# Side-chain swaps in a minibinder against a DUF427 domain-containing protein

The binder covered a surface of the DUF427 domain-containing protein made mostly of loops, with a few strand residues among them. This surface offered a proline next to a tryptophan, several other aromatic rings, and the charges of a glutamate and some lysines.

Target sequence: MPTATAKIGSTVVATTSTWETVEGNIYFPPSSVDRTVLSDSNTSTHCPWKGDASYYNITVPGGNTVKDAAWYYPHAFEKAKHIQDYVAFYKSKVDVSVA

Starting binder, 91 residues: SLLATLEEMLAAFEAGKLTGAKLRELGEQAIRFIESGKADGMPRETVDIASFFYYFAPDYFRKDGRLNRAKFRKEAYPLLREVVRRLRALQ

Folding the sequences together gives this model.
Amino acid sequence: MPTATAKIGSTVVATTSTWETVEGNIYFPPSSVDRTVLSDSNTSTHCPWKGDASYYNITVPGGNTVKDAAWYYPHAFEKAKHIQDYVAFYKSKVDVSVA
Amino acid sequence: SLLATLEEMLAAFEAGKLTGAKLRELGEQAIRFIESGKADGMPRETVDIASFFYYFAPDYFRKDGRLNRAKFRKEAYPLLREVVRRLRALQ
Repeated sequence: MPTATAKIGSTVVATTSTWETVEGNIYFPPSSVDRTVLSDSNTSTHCPWKGDASYYNITVPGGNTVKDAAWYYPHAFEKAKHIQDYVAFYKSKVDVSVA
Repeated sequence: SLLATLEEMLAAFEAGKLTGAKLRELGEQAIRFIESGKADGMPRETVDIASFFYYFAPDYFRKDGRLNRAKFRKEAYPLLREVVRRLRALQ
């Protein structure tokens, strides 16, 4: 059964066997994410069809903080309700894979 | 390219030549570009505006397949100008 994994270096920040894919991005269920390495960012962006995105910074043990490394939609619009609160990661900042 | 796709849409609308069929075609090209991973380095908000033209394109078709020009001008045209401006700035 395939597993989606998000990692920074050797640190796993999310893993799940059940996810959504939108626009080529893997959206991890909120329960699959290691909250101990996340902190809230003040960054917010607006998607005309998904709603307002909120962002997390990620700080792994022994590492620098990666600013705005992940996003989610806490108040998703109708077409994006299926990913509300799901967490996606920037592939330029986080190693996201399916195995 | 995503820029070329959205510039074509913009130019067609401004010339009075954007049809419902062309809007659908160009919106599909935009989403295929995004889903292929070629937009992964672009700012999130730029990609989000671009994807609008796929997901909301049907809102701008009349029953006969013609473009609802008034609705497009009011609702979609500002977004189209904005995304083209952002994409040009990335070059």

The binder's third helix supplied most of the interface, meeting target residues that included Pro48, Trp49 and Lys50. Its second helix lay against target Glu23, and its fourth reached target Pro48. All structures and outcomes described here were computed, with each variant judged at its predicted interface, and none was measured. Each trial was made from, and compared with, the best design so far, called the reference.

## Trial 1: Ile34Arg and Arg44Ile

Together, Ile34Arg and Arg44Ile ranked far worse. In the reference, binder Ile34 rested against target Glu23, while binder Arg44 formed a salt bridge with that glutamate and lay against target Trp71. The variant could not be placed reliably on the target, so its contacts were unknown, and neither swap could be blamed alone.

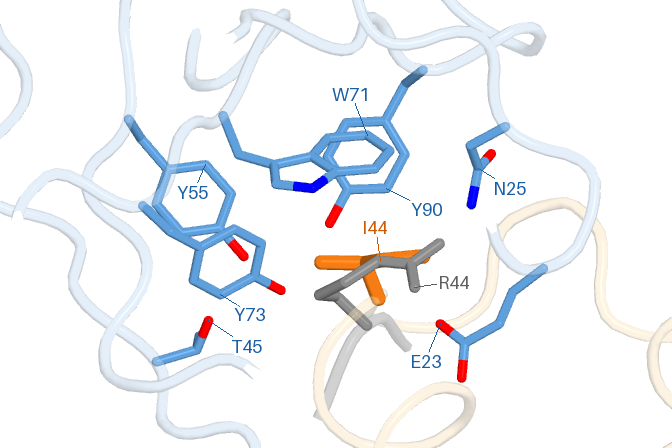
Arg44Ile, with the old side chain in gray, the new one in orange, and target residues, including Glu23, Trp71 and Tyr90, in blue. Only one of the repeated predictions is pictured each time, with dashes for its possible hydrogen bonds; the discussion ignores those that don't recur across predictions.

## Trial 2: Ile49Leu

Ile49Leu left predicted binding about the same. The isoleucine, in the third helix, only grazed target Pro48, whereas leucine settled against it. Fuller contact from a side chain of equal size brought no evident benefit, and the starting design remained the reference.

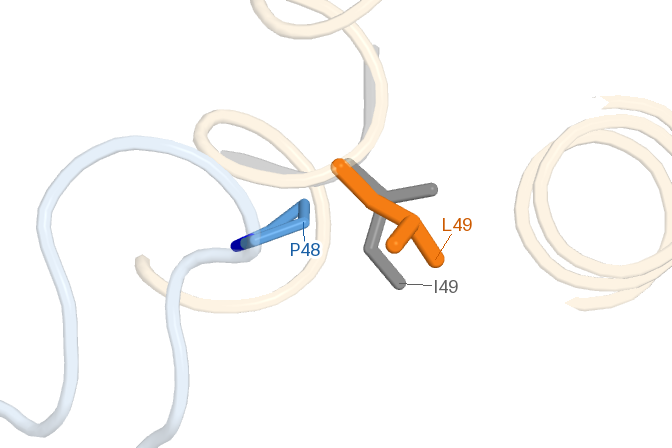
Ile49Leu beside target Pro48.

## Trial 3: Tyr55Phe and Phe61Ile

The pair Tyr55Phe and Phe61Ile was predicted to boost binding greatly. Binder position 55, in the third helix, lay against target Trp49 with either ring, and loop position 61 had no lasting target contact before or after. Elsewhere, binder Arg44 gained a hydrogen bond to target Tyr90.

Removing the tyrosine hydroxyl may have spared the cost of burying a polar group beside the tryptophan, but neither swap was tested alone. Both were carried forward in the new reference.

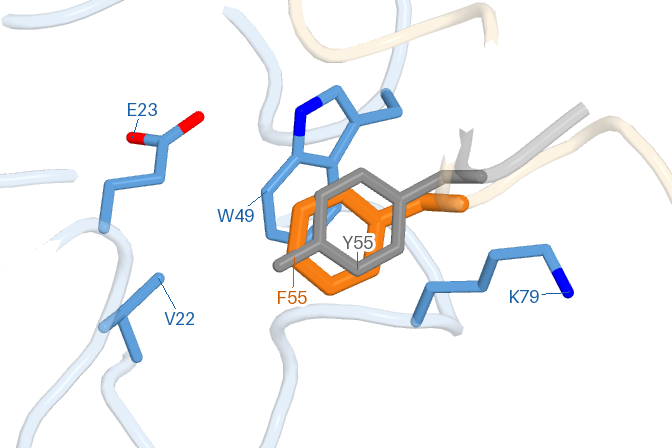
Tyr55Phe with target Val22, Glu23, Trp49 and Lys79.

## Trial 4: Glu35Asn

With Glu35Asn, the design was expected to be a much weaker binder. Binder Glu35, in the second helix, had leaned on target Glu23 despite their like charges. Asparagine is shorter and may have failed to supply that packing, although the modelled complex was too uncertain to show this.

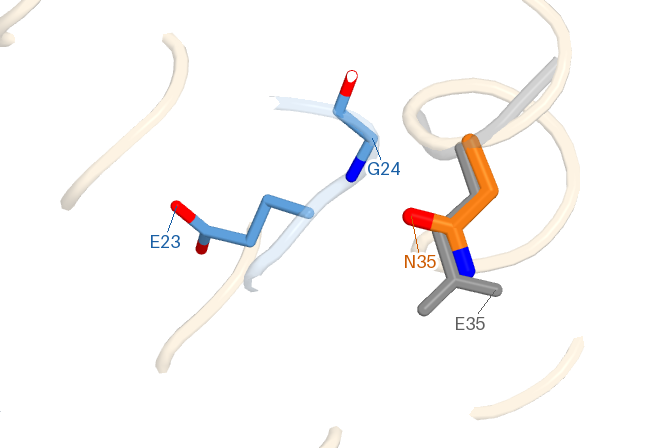
Glu35Asn near target Glu23 and Gly24.

## Trial 5: Phe55Trp

The predicted effect of Phe55Trp was strongly negative. Tryptophan kept the contact with target Trp49 and added a hydrogen bond to target Glu23. Binder Ile31 also reached that glutamate, and binder Asp48 bonded to target Tyr73. However, binder Arg44 lost its hold on target Tyr90, and binder Glu45 lost a hydrogen bond to the backbone of target His46. The larger ring probably shifted the interface at a cost that the new contacts did not repay.

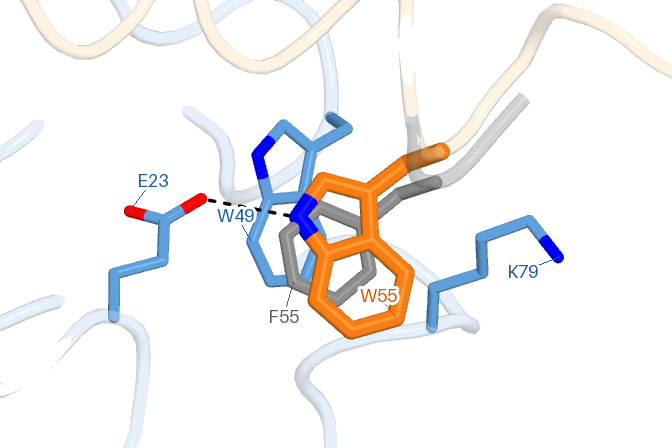
Phe55Trp with target Glu23, Trp49 and Lys79.

## Trial 6: Glu45Thr

Glu45Thr ranked better and entered the reference. The glutamate, in the third helix, had touched target Thr45 and hydrogen-bonded to the backbone of target His46. Threonine kept only the packing. Elsewhere, hydrogen bonds appeared between binder Arg44 and target Tyr73, and between the backbone of binder Phe55 and target Lys79, although the arginine also came near the like charge of target Lys50. The shorter side chain may have let the whole helix sit more favorably.

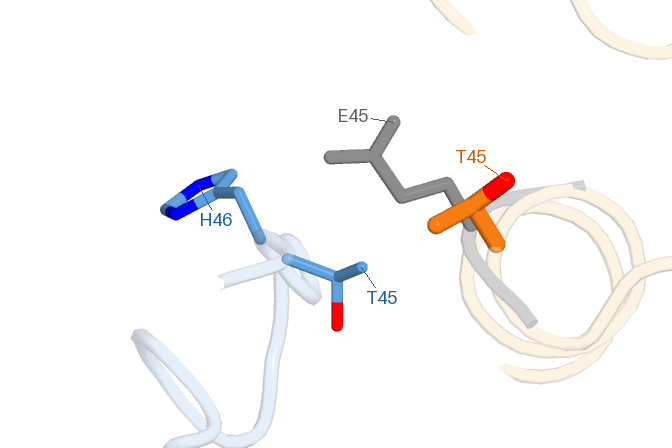
Glu45Thr beside target Thr45 and His46.

## Trial 7: Asp64Ser

Asp64Ser made no appreciable difference to the ranking and was not kept. Neither side chain at this binder loop position engaged the target consistently, which probably explained why removing the charge mattered so little.

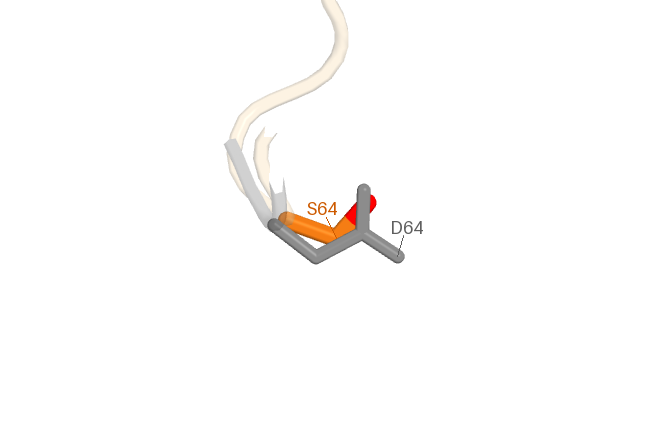
Asp64Ser, with no target residue close enough to be drawn.

## Trial 8: Ile34His

Ile34His was predicted to diminish binding sharply. Isoleucine had packed against target Glu23, and with histidine no dependable binding arrangement emerged. The same had happened to the variant carrying arginine here, but this time the position was changed alone. Both results suggested that this part of the second helix needed a compact, nonpolar side chain.

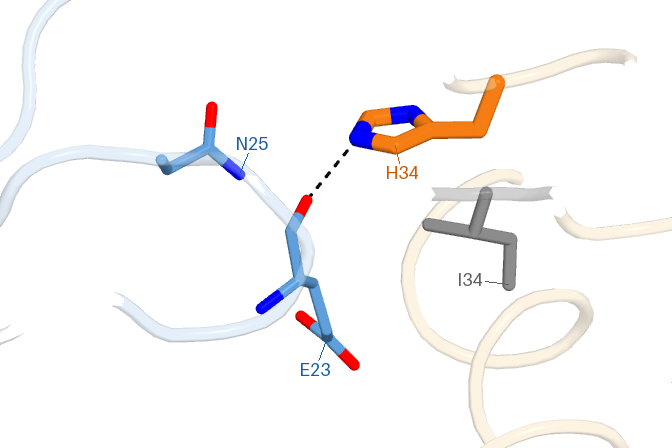
Ile34His near target Glu23 and Asn25.

## Trial 9: Arg44Met and Phe56Gln

Combining Arg44Met with Phe56Gln had a roughly neutral predicted effect, and neither was retained. Methionine preserved the arginine's packing against target Trp71 and Tyr90 and also reached target Tyr55. It gave up the hydrogen bond to target Tyr73 but removed a positive charge near target Lys50.

Farther along the third helix, glutamine kept the phenylalanine's contact with target Lys79 but not with target Trp49. The backbone bond from binder Phe55 to that lysine also disappeared. Gains and losses may have cancelled, or both swaps may have been mild.

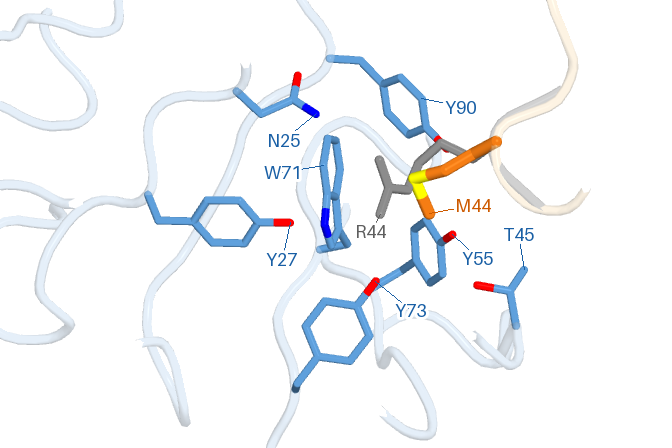
Arg44Met among target residues including Tyr55, Trp71, Tyr73 and Tyr90.

## Trial 10: Asp59Tyr and Leu79Met

The variant with Asp59Tyr and Leu79Met was predicted to bind worse. In the third helix, tyrosine replaced a salt bridge to target Lys79 with simple packing. In the fourth, methionine touched target Pro48 as leucine had. Binder Ile49 lost its packing against target Pro48, as did binder Ser51 against target Glu23, and the backbone bond from binder Phe55 to target Lys79 broke. Losing the charge pair was a plausible cause, though the swaps were not separated.

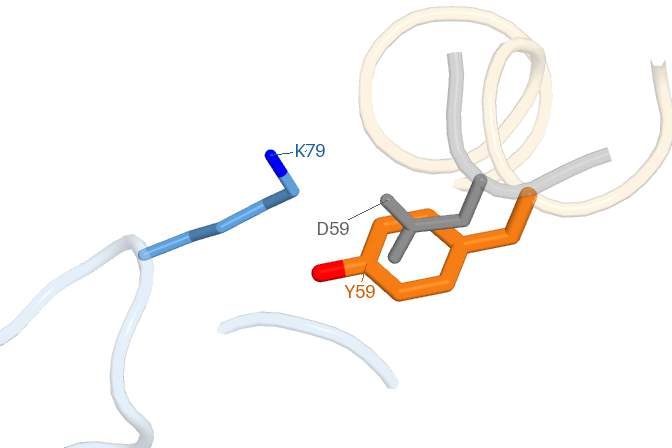
Asp59Tyr beside target Lys79.

## Trial 11: Phe56Met

Phe56Met was expected to give a stronger binder, and this variant became the reference. Both side chains lay against target Trp49 and Lys79, so the contacts alone did not explain the gain. Flexible, nonpolar methionine may have fitted the tryptophan ring and the lysine's carbon chain more comfortably than a rigid ring did, while keeping the tryptophan contact that glutamine had lost.

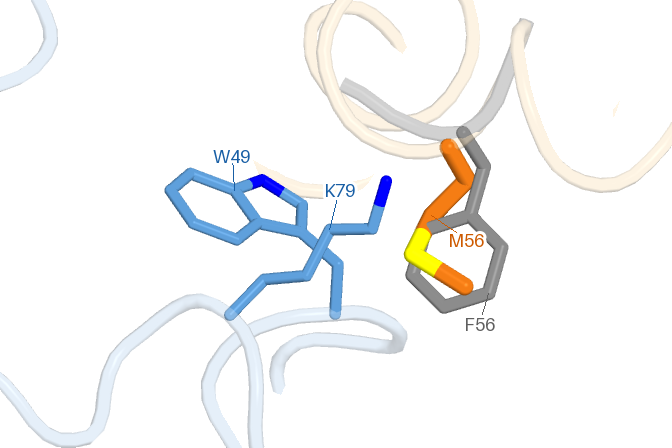
Phe56Met with target Trp49 and Lys79.

## Trial 12: Ser51Phe

Ser51Phe ranked far below the reference. From the middle of the third helix, serine had hydrogen-bonded to target Glu23 and Trp49. Phenylalanine has no hydroxyl to make those bonds and needs much more room. Either problem could have accounted for the result, but the variant had no trustworthy placement from which to judge.

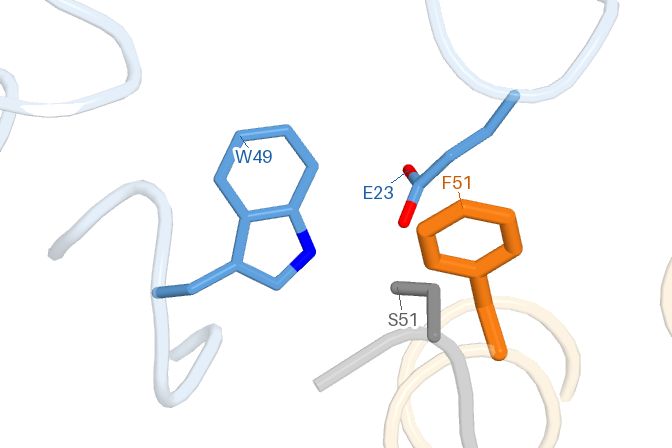
Ser51Phe with target Glu23 and Trp49.

## Trial 13: Arg44Tyr

A large drop in predicted binding followed Arg44Tyr. In the current reference, binder Arg44 hydrogen-bonded to target Thr45, Tyr55, Tyr73 and Tyr90 while lying against target Trp71 and Tyr90. Tyrosine retained the packing but exchanged that network for a bond to target Asn25.

Methionine had been tolerated in a paired swap without such bonds, so their loss was probably not the whole explanation. This aromatic patch seemed to suit a long, flexible chain better than a stiff ring.

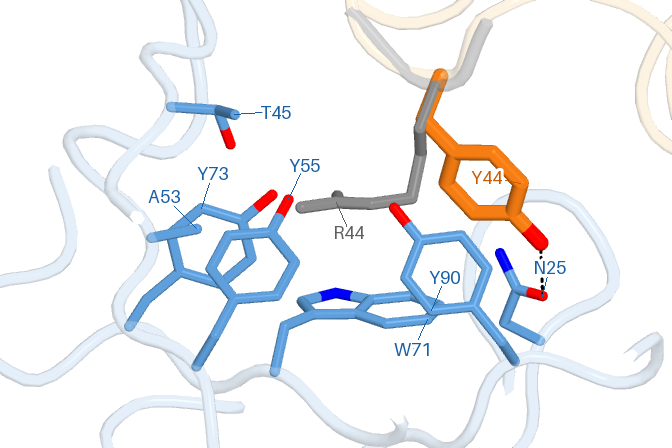
Arg44Tyr among target residues including Asn25, Trp71 and Tyr90.

## Trial 14: Asp40Trp and Asp48Tyr

Asp40Trp with Asp48Tyr was predicted to bind far worse. Binder Asp40, in a loop, had formed a salt bridge with target Lys91, whereas tryptophan merely brushed target Ser92. In the third helix, binder Asp48 had paired with target Lys50. Tyrosine instead lay against target Glu23, Cys47 and Lys50 and bonded to target Tyr73, while binder Arg44 lost its bonds to target Thr45, Tyr55 and Tyr73. Both lost charge pairs and added bulk may have contributed.

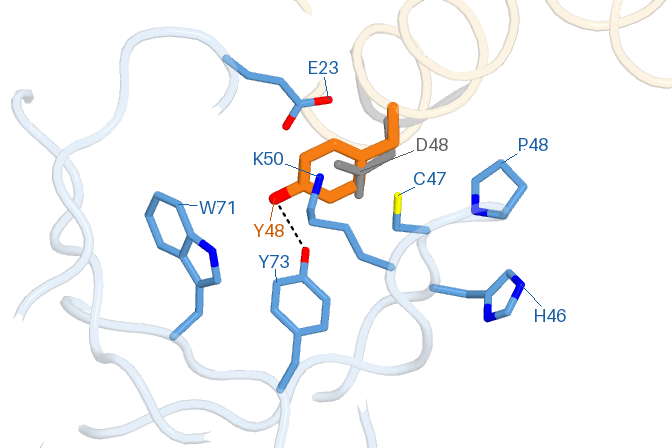
Asp48Tyr with target residues including Glu23, Cys47, Lys50 and Tyr73.

## Trial 15: Glu28Arg

After Glu28Arg, the design ranked about level with the reference, which stayed in place. This second-helix position made no persistent target contact with either residue, so even a reversal of charge apparently had little to act on.

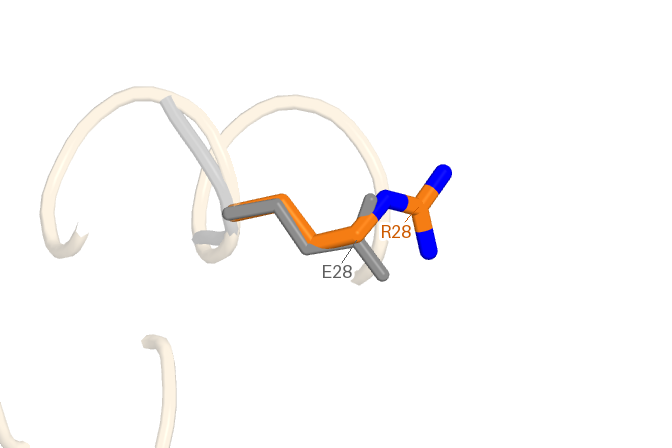
Glu28Arg, with no target residue near enough to appear.

## Trial 16: Thr45Tyr and Pro58Tyr

Thr45Tyr and Pro58Tyr together had a strongly negative predicted effect. At binder position 45, packing moved from target Thr45 to target His46. Binder Pro58 had just skimmed target Lys79, and its replacement found no regular partner. Binder Phe55 gained contact with target Glu23, but binder Arg44 again lost its bonds to target Thr45, Tyr55 and Tyr73. A bulky neighbor may have displaced the arginine, although removing the proline could also have altered the helix.

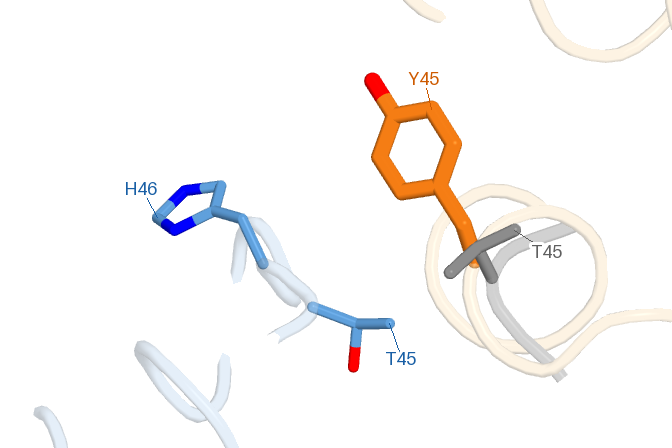
Thr45Tyr beside target Thr45 and His46.

## Trial 17: Phe55Leu

Phe55Leu was expected to make a weaker binder. Leucine preserved both the packing against target Trp49 and the backbone hydrogen bond to target Lys79, but binder Asp59 lost its salt bridge to that lysine. Taken with the tryptophan result, this suggested that a plain phenyl ring had the size and flat shape best suited to the site.

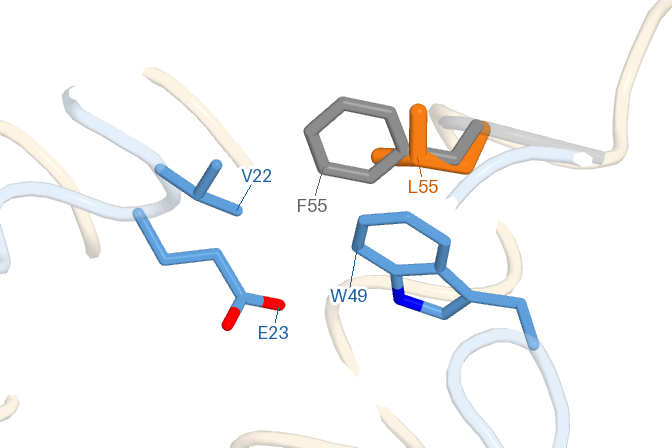
Phe55Leu with target Val22, Glu23 and Trp49.

## Trial 18: Asp48Asn

Predicted binding was essentially unchanged by Asp48Asn, and the aspartate was kept. Asparagine still rested on target Cys47. Being neutral, it lost the salt bridge to target Lys50 but also relieved the repulsion from target Glu23, and these effects may have balanced. The charge at this position therefore appeared dispensable when size and polarity were preserved.

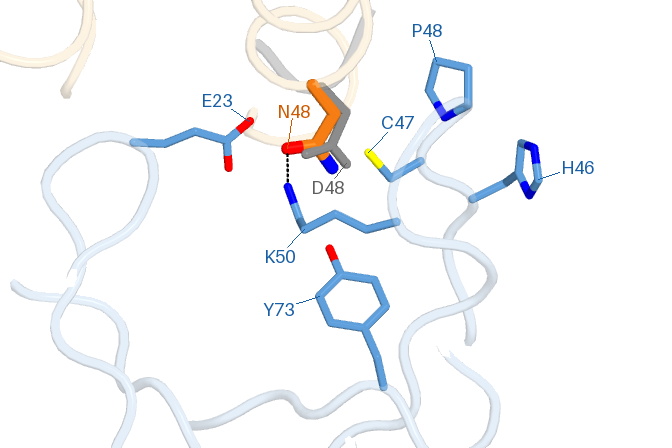
Asp48Asn with target residues including Glu23, Cys47 and Lys50.

## Trial 19: Asp48Asn and Pro58Asp

Pairing Asp48Asn with Pro58Asp ranked about the same as the reference, and neither swap was adopted. This time the asparagine hydrogen-bonded to target Glu23 as well as touching target Cys47. Aspartate at binder position 58 formed no stable contact, although the proline had grazed target Lys79. Placing an opposite charge in the vicinity was not enough to create a salt bridge.

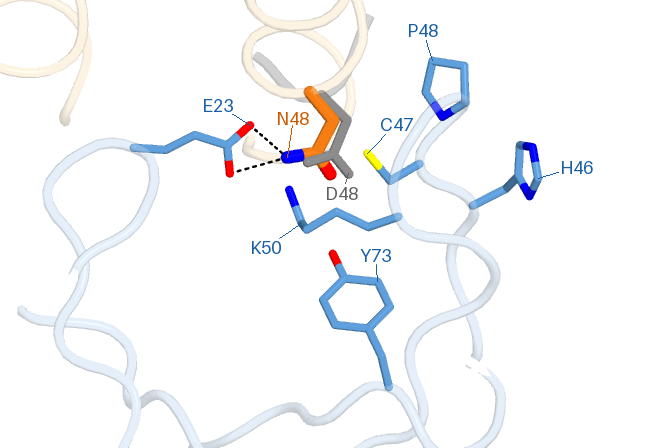
Asp48Asn near target residues including Glu23, Cys47 and Tyr73.

## The final design and what the target wants

The best design overall was the reference established in trial 11. It carried Glu45Thr, Tyr55Phe, Phe56Met and Phe61Ile, and ranked far better than the start, with a confidently predicted interface.

Final sequence: SLLATLEEMLAAFEAGKLTGAKLRELGEQAIRFIESGKADGMPRTTVDIASFFYFMAPDYIRKDGRLNRAKFRKEAYPLLREVVRRLRALQ

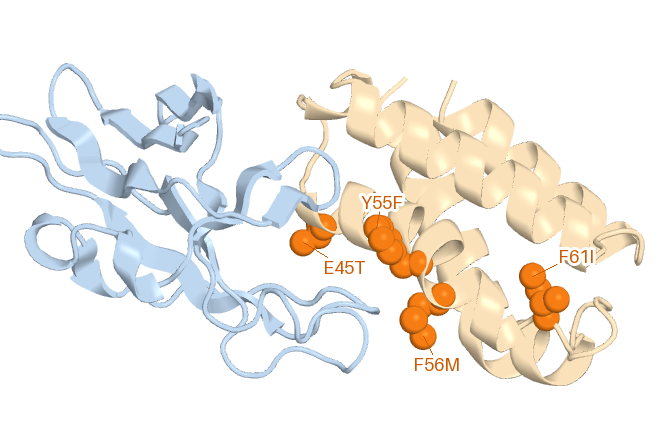
The whole final complex, with the target in pale blue, the binder in pale orange, and the side chains that differ from the start as orange spheres.

The predictions favored a third helix that fitted closely around target Pro48 and Trp49. Binder Ile49 and Phe52, helped by Leu79 from the fourth helix, covered the proline, while binder Phe52, Phe55 and Met56 met the tryptophan. Phenylalanine was preferred to leucine or tryptophan at binder position 55, and methionine to phenylalanine at 56. Around target Glu23, the predictions favored keeping binder Ile34, Glu35 and the small, hydrogen-bonding Ser51, since the lone swap tried at each was very costly.

The aromatic patch around target Trp71 and Tyr90 suited a long, flexible residue such as arginine at binder position 44, with a compact threonine beside it at 45. Binder Asp40 and Asp59 paired with target Lys91 and Lys79 and seemed worth keeping, although neither was changed alone. Binder position 48 accepted aspartate or asparagine, and swaps away from the interface at 28 and 64 changed little. Above all, the predictions argued against adding aromatic bulk along the contact helix: every variant that introduced a ring at binder position 44, 45, 48 or 51, or enlarged the one at 55, ranked far worse, whether the swap came alone or in a pair.